# Fitting a nanobody to a prevent-host-death protein

A helical surface that mixes hydrocarbon with charge poses a chemical problem: a binder must cover the nonpolar groups while compensating any polar group that it strips of water. The target here, a prevent-host-death protein from Bacteroidota, offered such a surface.

Target sequence: MNFPLYIYYELLIRLSAIDSELGEYLSTSQNDEVCILKTTNGRLVVPTEILKRQFEAPDLISTAELTELAKAFEANYQQD

Starting nanobody: EVQLVESGGGLVQAGGSLRLSCVASGITFSIDNMAWYRQPPGNERDWVATIRDGRLIYADSVKGRFTVSRDNAKNTLYLQMNSLEPEDTATYYCWDRNRPIWGQGTLVTVSS

The predicted pose of the binder on its target:
Amino acid sequence: MNFPLYIYYELLIRLSAIDSELGEYLSTSQNDEVCILKTTNGRLVVPTEILKRQFEAPDLISTAELTELAKAFEANYQQD
Amino acid sequence: EVQLVESGGGLVQAGGSLRLSCVASGITFSIDNMAWYRQPPGNERDWVATIRDGRLIYADSVKGRFTVSRDNAKNTLYLQMNSLEPEDTATYYCWDRNRPIWGQGTLVTVSS
Repeated sequence: MNFPLYIYYELLIRLSAIDSELGEYLSTSQNDEVCILKTTNGRLVVPTEILKRQFEAPDLISTAELTELAKAFEANYQQD
Repeated sequence: EVQLVESGGGLVQAGGSLRLSCVASGITFSIDNMAWYRQPPGNERDWVATIRDGRLIYADSVKGRFTVSRDNAKNTLYLQMNSLEPEDTATYYCWDRNRPIWGQGTLVTVSS
């Protein structure tokens, strides 16, 4: 299930406040469990439940969860 | 064309209060799906608060100190900021989640 486009932008904005090297939004692909969020600088693997919380209840995404997502960023991913 | 204009920013001492306004233009505009973000000097934008279908949702860093309200007759979204801290210094933006579009921002400076 895809979310409204602004959700991906909002999540990337919040993650970029933690790690300014993430780059800008390019595209997403997702299933019921995970979303691959591609940026100009690499990619993030985001659990779909995090996107659901950003849509419905963004305060339920903790700083620790955002930090873990930002740490998992795959910089310079070239398999695109 | 929908436009968002923020106002109410300025210089305030720590512990003080400010109320920001975001005026939306457009006869059919609804302020039921909007947010406030802020960009501290030298940093990226970060989320402050969201209004979604009448529900008010706040980032942990501002809970209990900031309050969102609206005046539908004036197409205006408000951010009441109390107990301001130097860390609240930022340019504050309103964000219409439906378009999406940003306003131009209003600078808040909190001095110690």

All structures were computed, and each mutation's effect was deduced from those predictions rather than measured. Numbering ran sequentially along each chain, following no antibody scheme.

Initially, the binder's CDR1 and CDR3 loops met target Tyr6, with CDR3 also reaching Glu10. CDR2 lay against target Phe55, Pro58 and Asp59, and the framework covered a stretch from target Ile13 to Ser20.

## P100I

Binder Pro100, in CDR3, rested against target Tyr6. Variant P100I, modelled against the target, showed a large gain in affinity and became the running best. Ile100 kept that contact and also reached target Leu5 and Tyr9, so its branched hydrocarbon probably covered this nonpolar patch more fully than proline's compact ring.

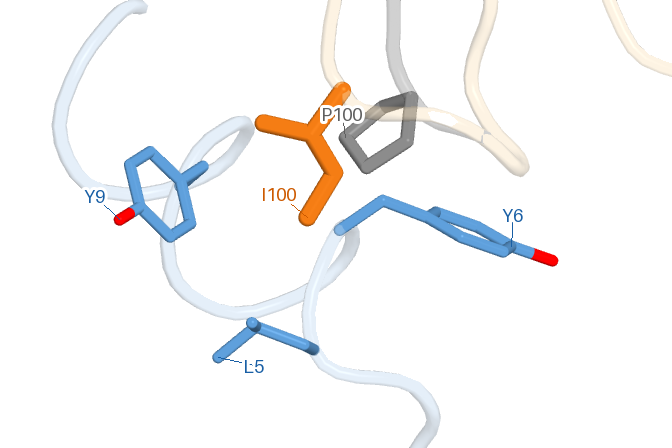
P100I beside target Leu5, Tyr6 and Tyr9, with the old side chain gray, the new one orange and target residues blue. Throughout, dashed lines are the polar contacts of just the one model drawn; the text counts only contacts that most of the models share.

## F29S and G54D

Neither binder Phe29 (CDR1) nor Gly54 (CDR2) touched the target consistently. Per the model, F29S with G54D probably boosted affinity, and both were carried forward. The new residues also made no lasting contact, although binder Glu44 settled against target Ala17. The contacts offered no clear explanation, and neither mutation could be credited alone.

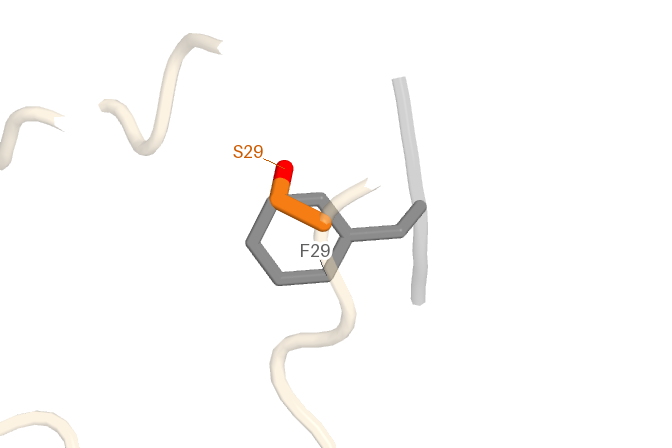
F29S, with no target residue near enough to draw.

## I100S

Binder Ile100 lay across target Leu5, Tyr6 and Tyr9. Following I100S, predicted affinity decreased relative to the running best, so isoleucine stayed. Ser100 only grazed Tyr6, supporting the inference that this patch rewarded a substantial nonpolar side chain.

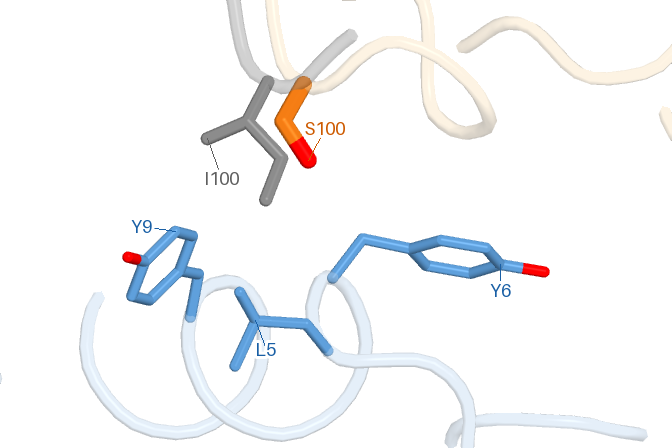
I100S with target Leu5, Tyr6 and Tyr9.

## N33S

Binder Asn33, in CDR1, had initially hydrogen-bonded to target Tyr6 but now only brushed it. Between N33S and the running best, predicted binding strongly favored the running best. Ser33 also brushed Tyr6, while binder Glu44 and Lys63 lost their respective contacts with target Ala17 and Asp59. The local contacts did not explain so large a penalty.

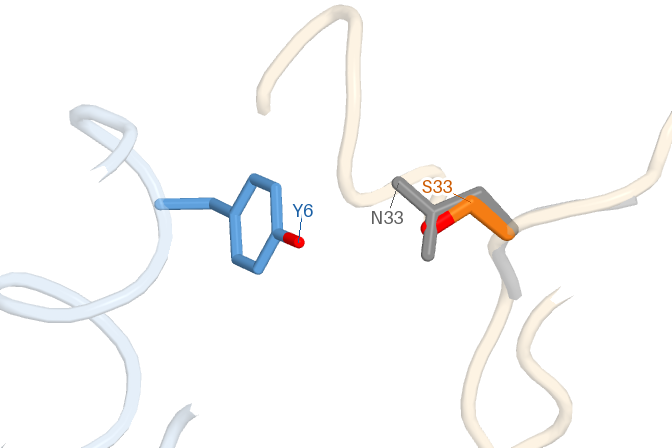
N33S with target Tyr6.

## W95A

Binder Trp95, in CDR3, pressed against target Tyr9 and Glu10 and hydrogen-bonded to the latter. Variant W95A showed a large loss in computed affinity and was dropped. The binder could no longer be placed reliably, suggesting that the indole, with its broad face and NH donor, anchored the interface.

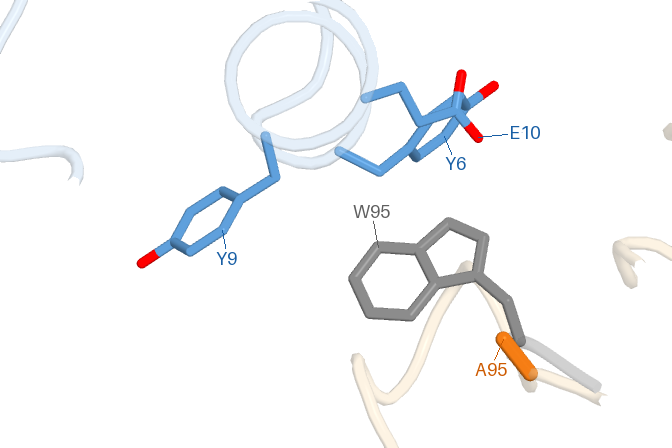
W95A with target Tyr6, Tyr9 and Glu10.

## R52S

Binder Arg52, in CDR2, leaned on target Phe55 and hydrogen-bonded to its backbone. According to the model, R52S probably lowered affinity, so arginine remained. Ser52 held no contact with the target, presumably being too short to reach that backbone.

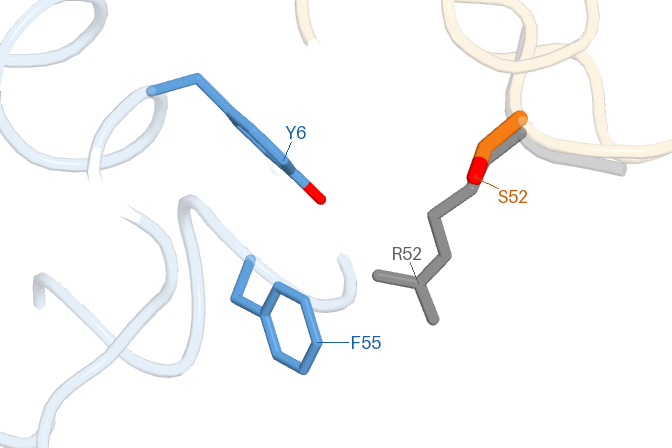
R52S with target Tyr6 and Phe55.

## N33A and N98D

Binder Asn33 and Asn98 (CDR3) each lightly touched target Tyr6. After N33A with N98D, predicted affinity fell far below that of the running best. Neither replacement maintained contact, although binder Arg97 gained a hydrogen bond to Tyr6. Removing an amide or adding negative charge near an acidic surface could each have contributed.

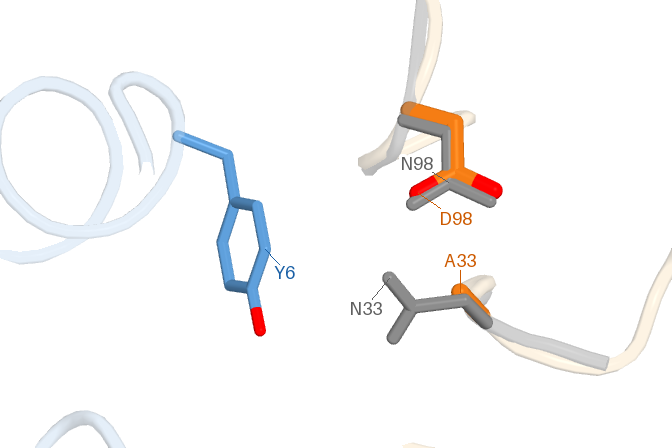
N33A and N98D with target Tyr6.

## I57S

Binder Ile57, in CDR2, sat against target Pro58 and Asp59. In predicted binding, I57S had the advantage over the running best and replaced it. Ser57 retained only the Asp59 contact, but binder Arg52 gained a hydrogen bond to the backbone of target Glu56, and binder Arg55 met target Ala57. Better seating of CDR2 may have outweighed packing lost elsewhere.

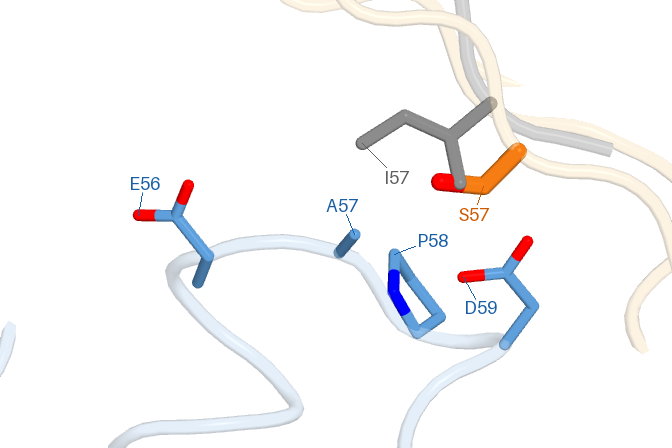
I57S with target Glu56, Ala57, Pro58 and Asp59.

## T50Y and Y58H

In the binder's CDR2, Thr50 contacted target Pro58, and Tyr58 skimmed target Asp59. The variant carrying T50Y and Y58H suffered a large loss in modelled affinity and was discarded. Tyr50 added packing with target Glu10 and a hydrogen bond to target Gln54, while His58 stayed marginal. However, the contacts recently gained by binder Arg52 and Arg55 disappeared. The bulky tyrosine may have displaced the loop, though its effect was not isolated.

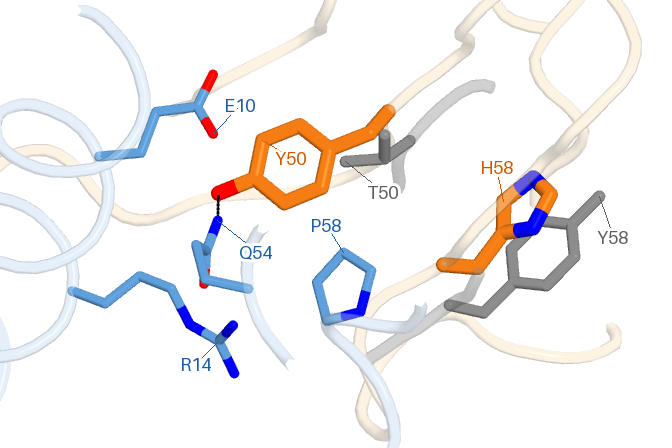
T50Y and Y58H with target Glu10, Arg14, Gln54 and Pro58.

## R97M and N98D

Binder Arg97, in CDR3, lay along target Tyr6 and Glu10 and formed a salt bridge with the glutamate; binder Asn98 grazed Tyr6. Per the model, R97M with N98D probably lowered affinity sharply, and neither was kept. Met97 preserved the packing without the charge pairing, and Asp98 made no stable contact. The missing salt bridge was a plausible cause, but N98D confounded the comparison.

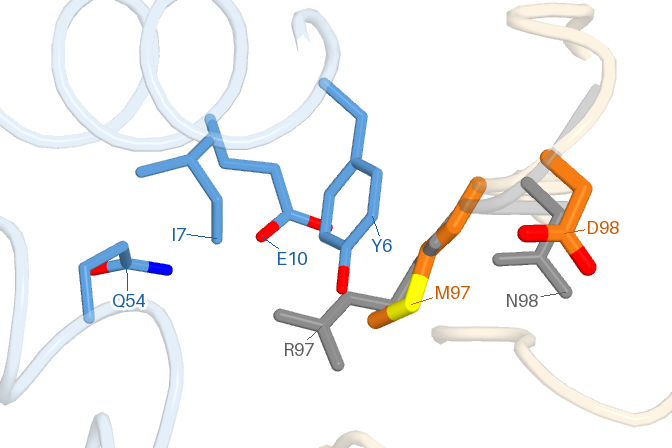
R97M and N98D with target Tyr6, Ile7, Glu10 and Gln54.

## N33Y and R97M

In the running best, binder Asn33 again hydrogen-bonded to target Tyr6, while binder Arg97 paired with target Glu10. Against that reference, expected affinity decreased greatly following N33Y with R97M. Both replacements packed against the same partners but lost the polar interactions. Packing apparently could not substitute, although each mutation's share remained unknown.

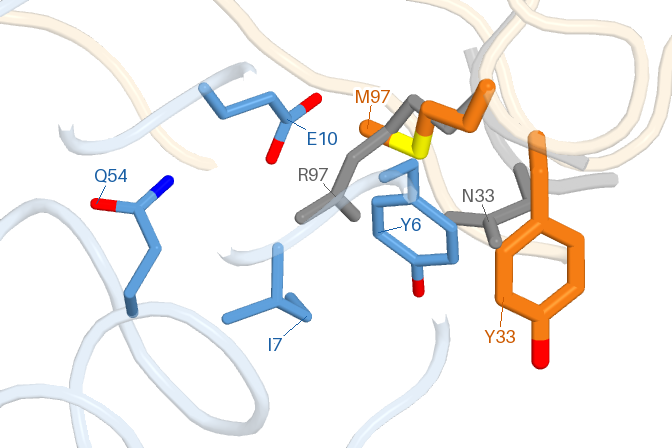
N33Y and R97M with target Tyr6, Ile7, Glu10 and Gln54.

## N33I

This design changed only binder Asn33, the hydrogen-bond partner of target Tyr6. Set against N33I, the running best kept the advantage in predicted binding. Ile33 packed against Tyr6 but could not hydrogen-bond through its side chain. That packing perhaps compensated in part, since the penalty was smaller than serine's had been.

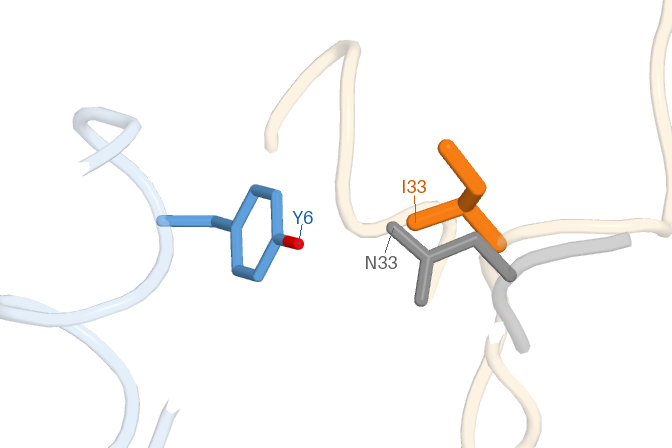
N33I with target Tyr6.

## S57F

Binder Ser57 touched target Asp59. Variant S57F showed essentially no change in computed affinity, and serine stayed. Phe57 spread across target Glu56 through Asp59, so broader contact brought no net benefit. The tolerance of this ring also argued against small size alone explaining serine's advantage over isoleucine.

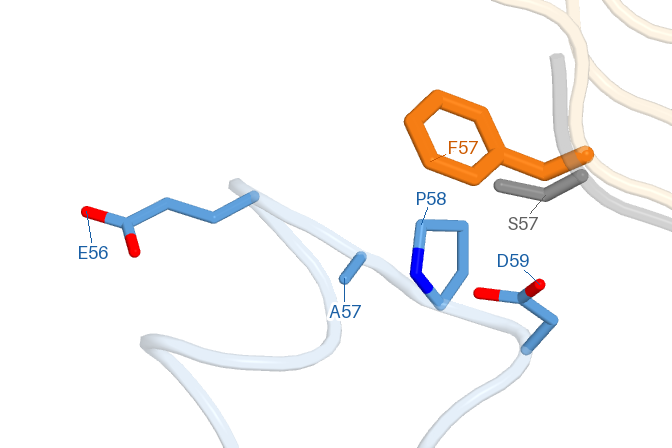
S57F with target Glu56, Ala57, Pro58 and Asp59.

## R52Y and R55E

Binder Arg52 hydrogen-bonded to the backbone of target Phe55 and Glu56. Its CDR2 neighbor Arg55 formed a salt bridge with Glu56 and touched target Ala57. The model indicated that R52Y with R55E probably weakened binding severely, and the pair was dropped. Neither new residue engaged the target, and the binder shifted position. Lost backbone bonds and repulsion between carboxylates were both plausible causes.

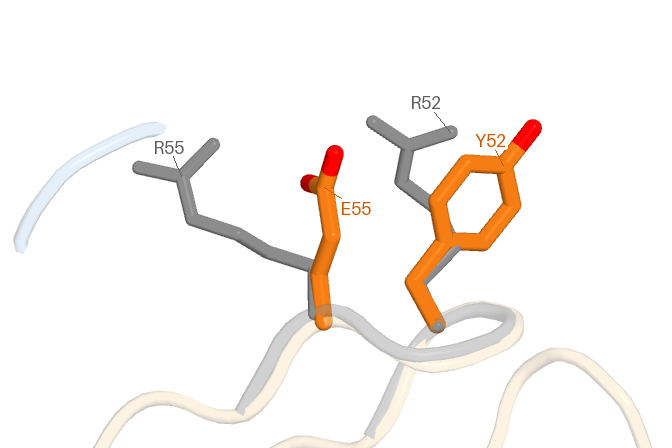
R52Y and R55E, with the old binder overlaid on the new pose and no target residue near enough to draw.

## S57R and Y58V

Binder Ser57 contacted target Asp59, which binder Tyr58 scarcely reached. Following S57R with Y58V, predicted affinity decreased, and the running best stood. Arg57 gained packing and a salt bridge to Asp59, while Val58 remained peripheral. Binder Arg52, Arg55 and Arg97 each lost a contact, which may have outweighed the new bridge; removing the tyrosine could also have mattered.

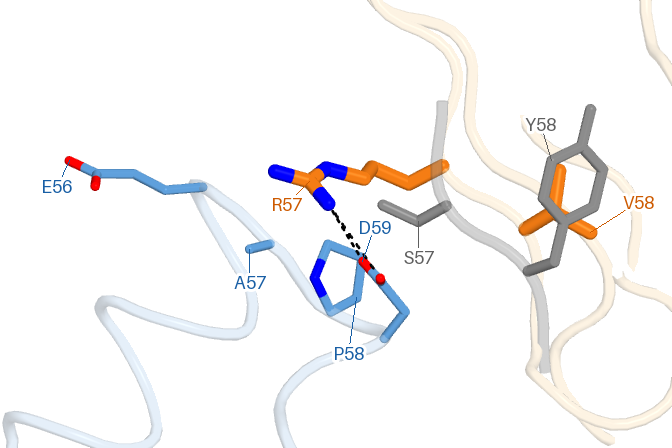
S57R and Y58V with target Glu56, Ala57, Pro58 and Asp59.

## R55K

Binder Arg55 paired with target Glu56 and rested on target Ala57. R55K tied with the running best in predicted binding and was not adopted. Lys55 kept the Ala57 contact without the salt bridge, suggesting that this bridge added little while a positive charge remained.

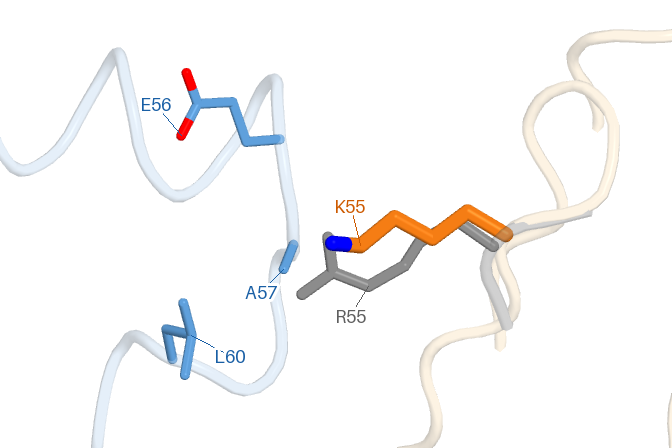
R55K with target Glu56, Ala57 and Leu60.

## N33S in the Ser57 background

N33S was now made in a binder whose Asn33 hydrogen-bonded to target Tyr6. The variant showed a large loss in predicted affinity and was set aside. Ser33 hardly touched Tyr6, so polarity alone seemed insufficient without the amide's reach and geometry.

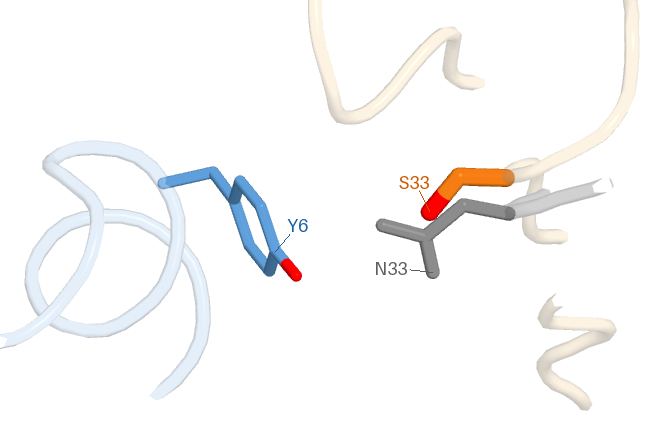
N33S with target Tyr6.

## What the target asked of a binder

The best design overall combined F29S, G54D, I57S and P100I, and was predicted to bind far better than the starting nanobody.

Final sequence: EVQLVESGGGLVQAGGSLRLSCVASGITSSIDNMAWYRQPPGNERDWVATIRDDRLSYADSVKGRFTVSRDNAKNTLYLQMNSLEPEDTATYYCWDRNRIIWGQGTLVTVSS

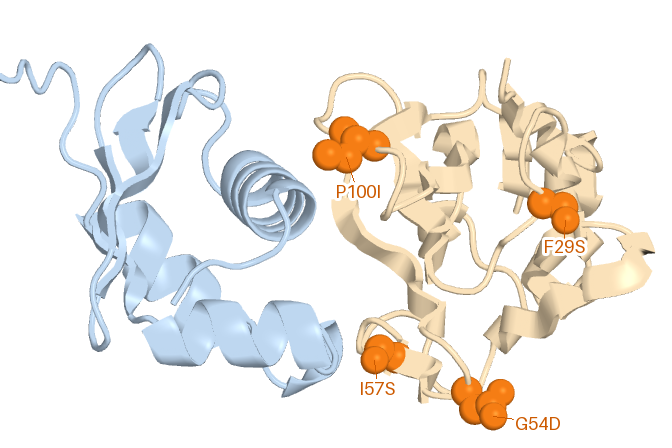
The final complex, with the target pale blue, the binder pale orange and side chains that differ from the start as orange spheres.

The predictions favored a sizeable nonpolar side chain at binder position 100 over target Leu5 and Tyr6, with asparagine at 33 to hydrogen-bond to that tyrosine. They favored binder Trp95 against target Glu10, joined by Arg97, although the evidence for arginine came only from paired mutations. In CDR2 they favored a long hydrogen-bond donor, Arg52, reaching the target backbone. Binder position 55 accepted arginine or lysine, and 57 accepted serine or phenylalanine. Framework Tyr37, Trp47 and Trp102 supplied aromatic packing but were never varied.

The predictions disfavored shrinking the binder's anchoring side chains or trading their polar interactions for packing alone. Less certainly, they disfavored bulk at binder position 50, acidic residues at 55 or 98, and replacement of Tyr58. Added contacts did not reliably improve predicted affinity, particularly when established ones were lost.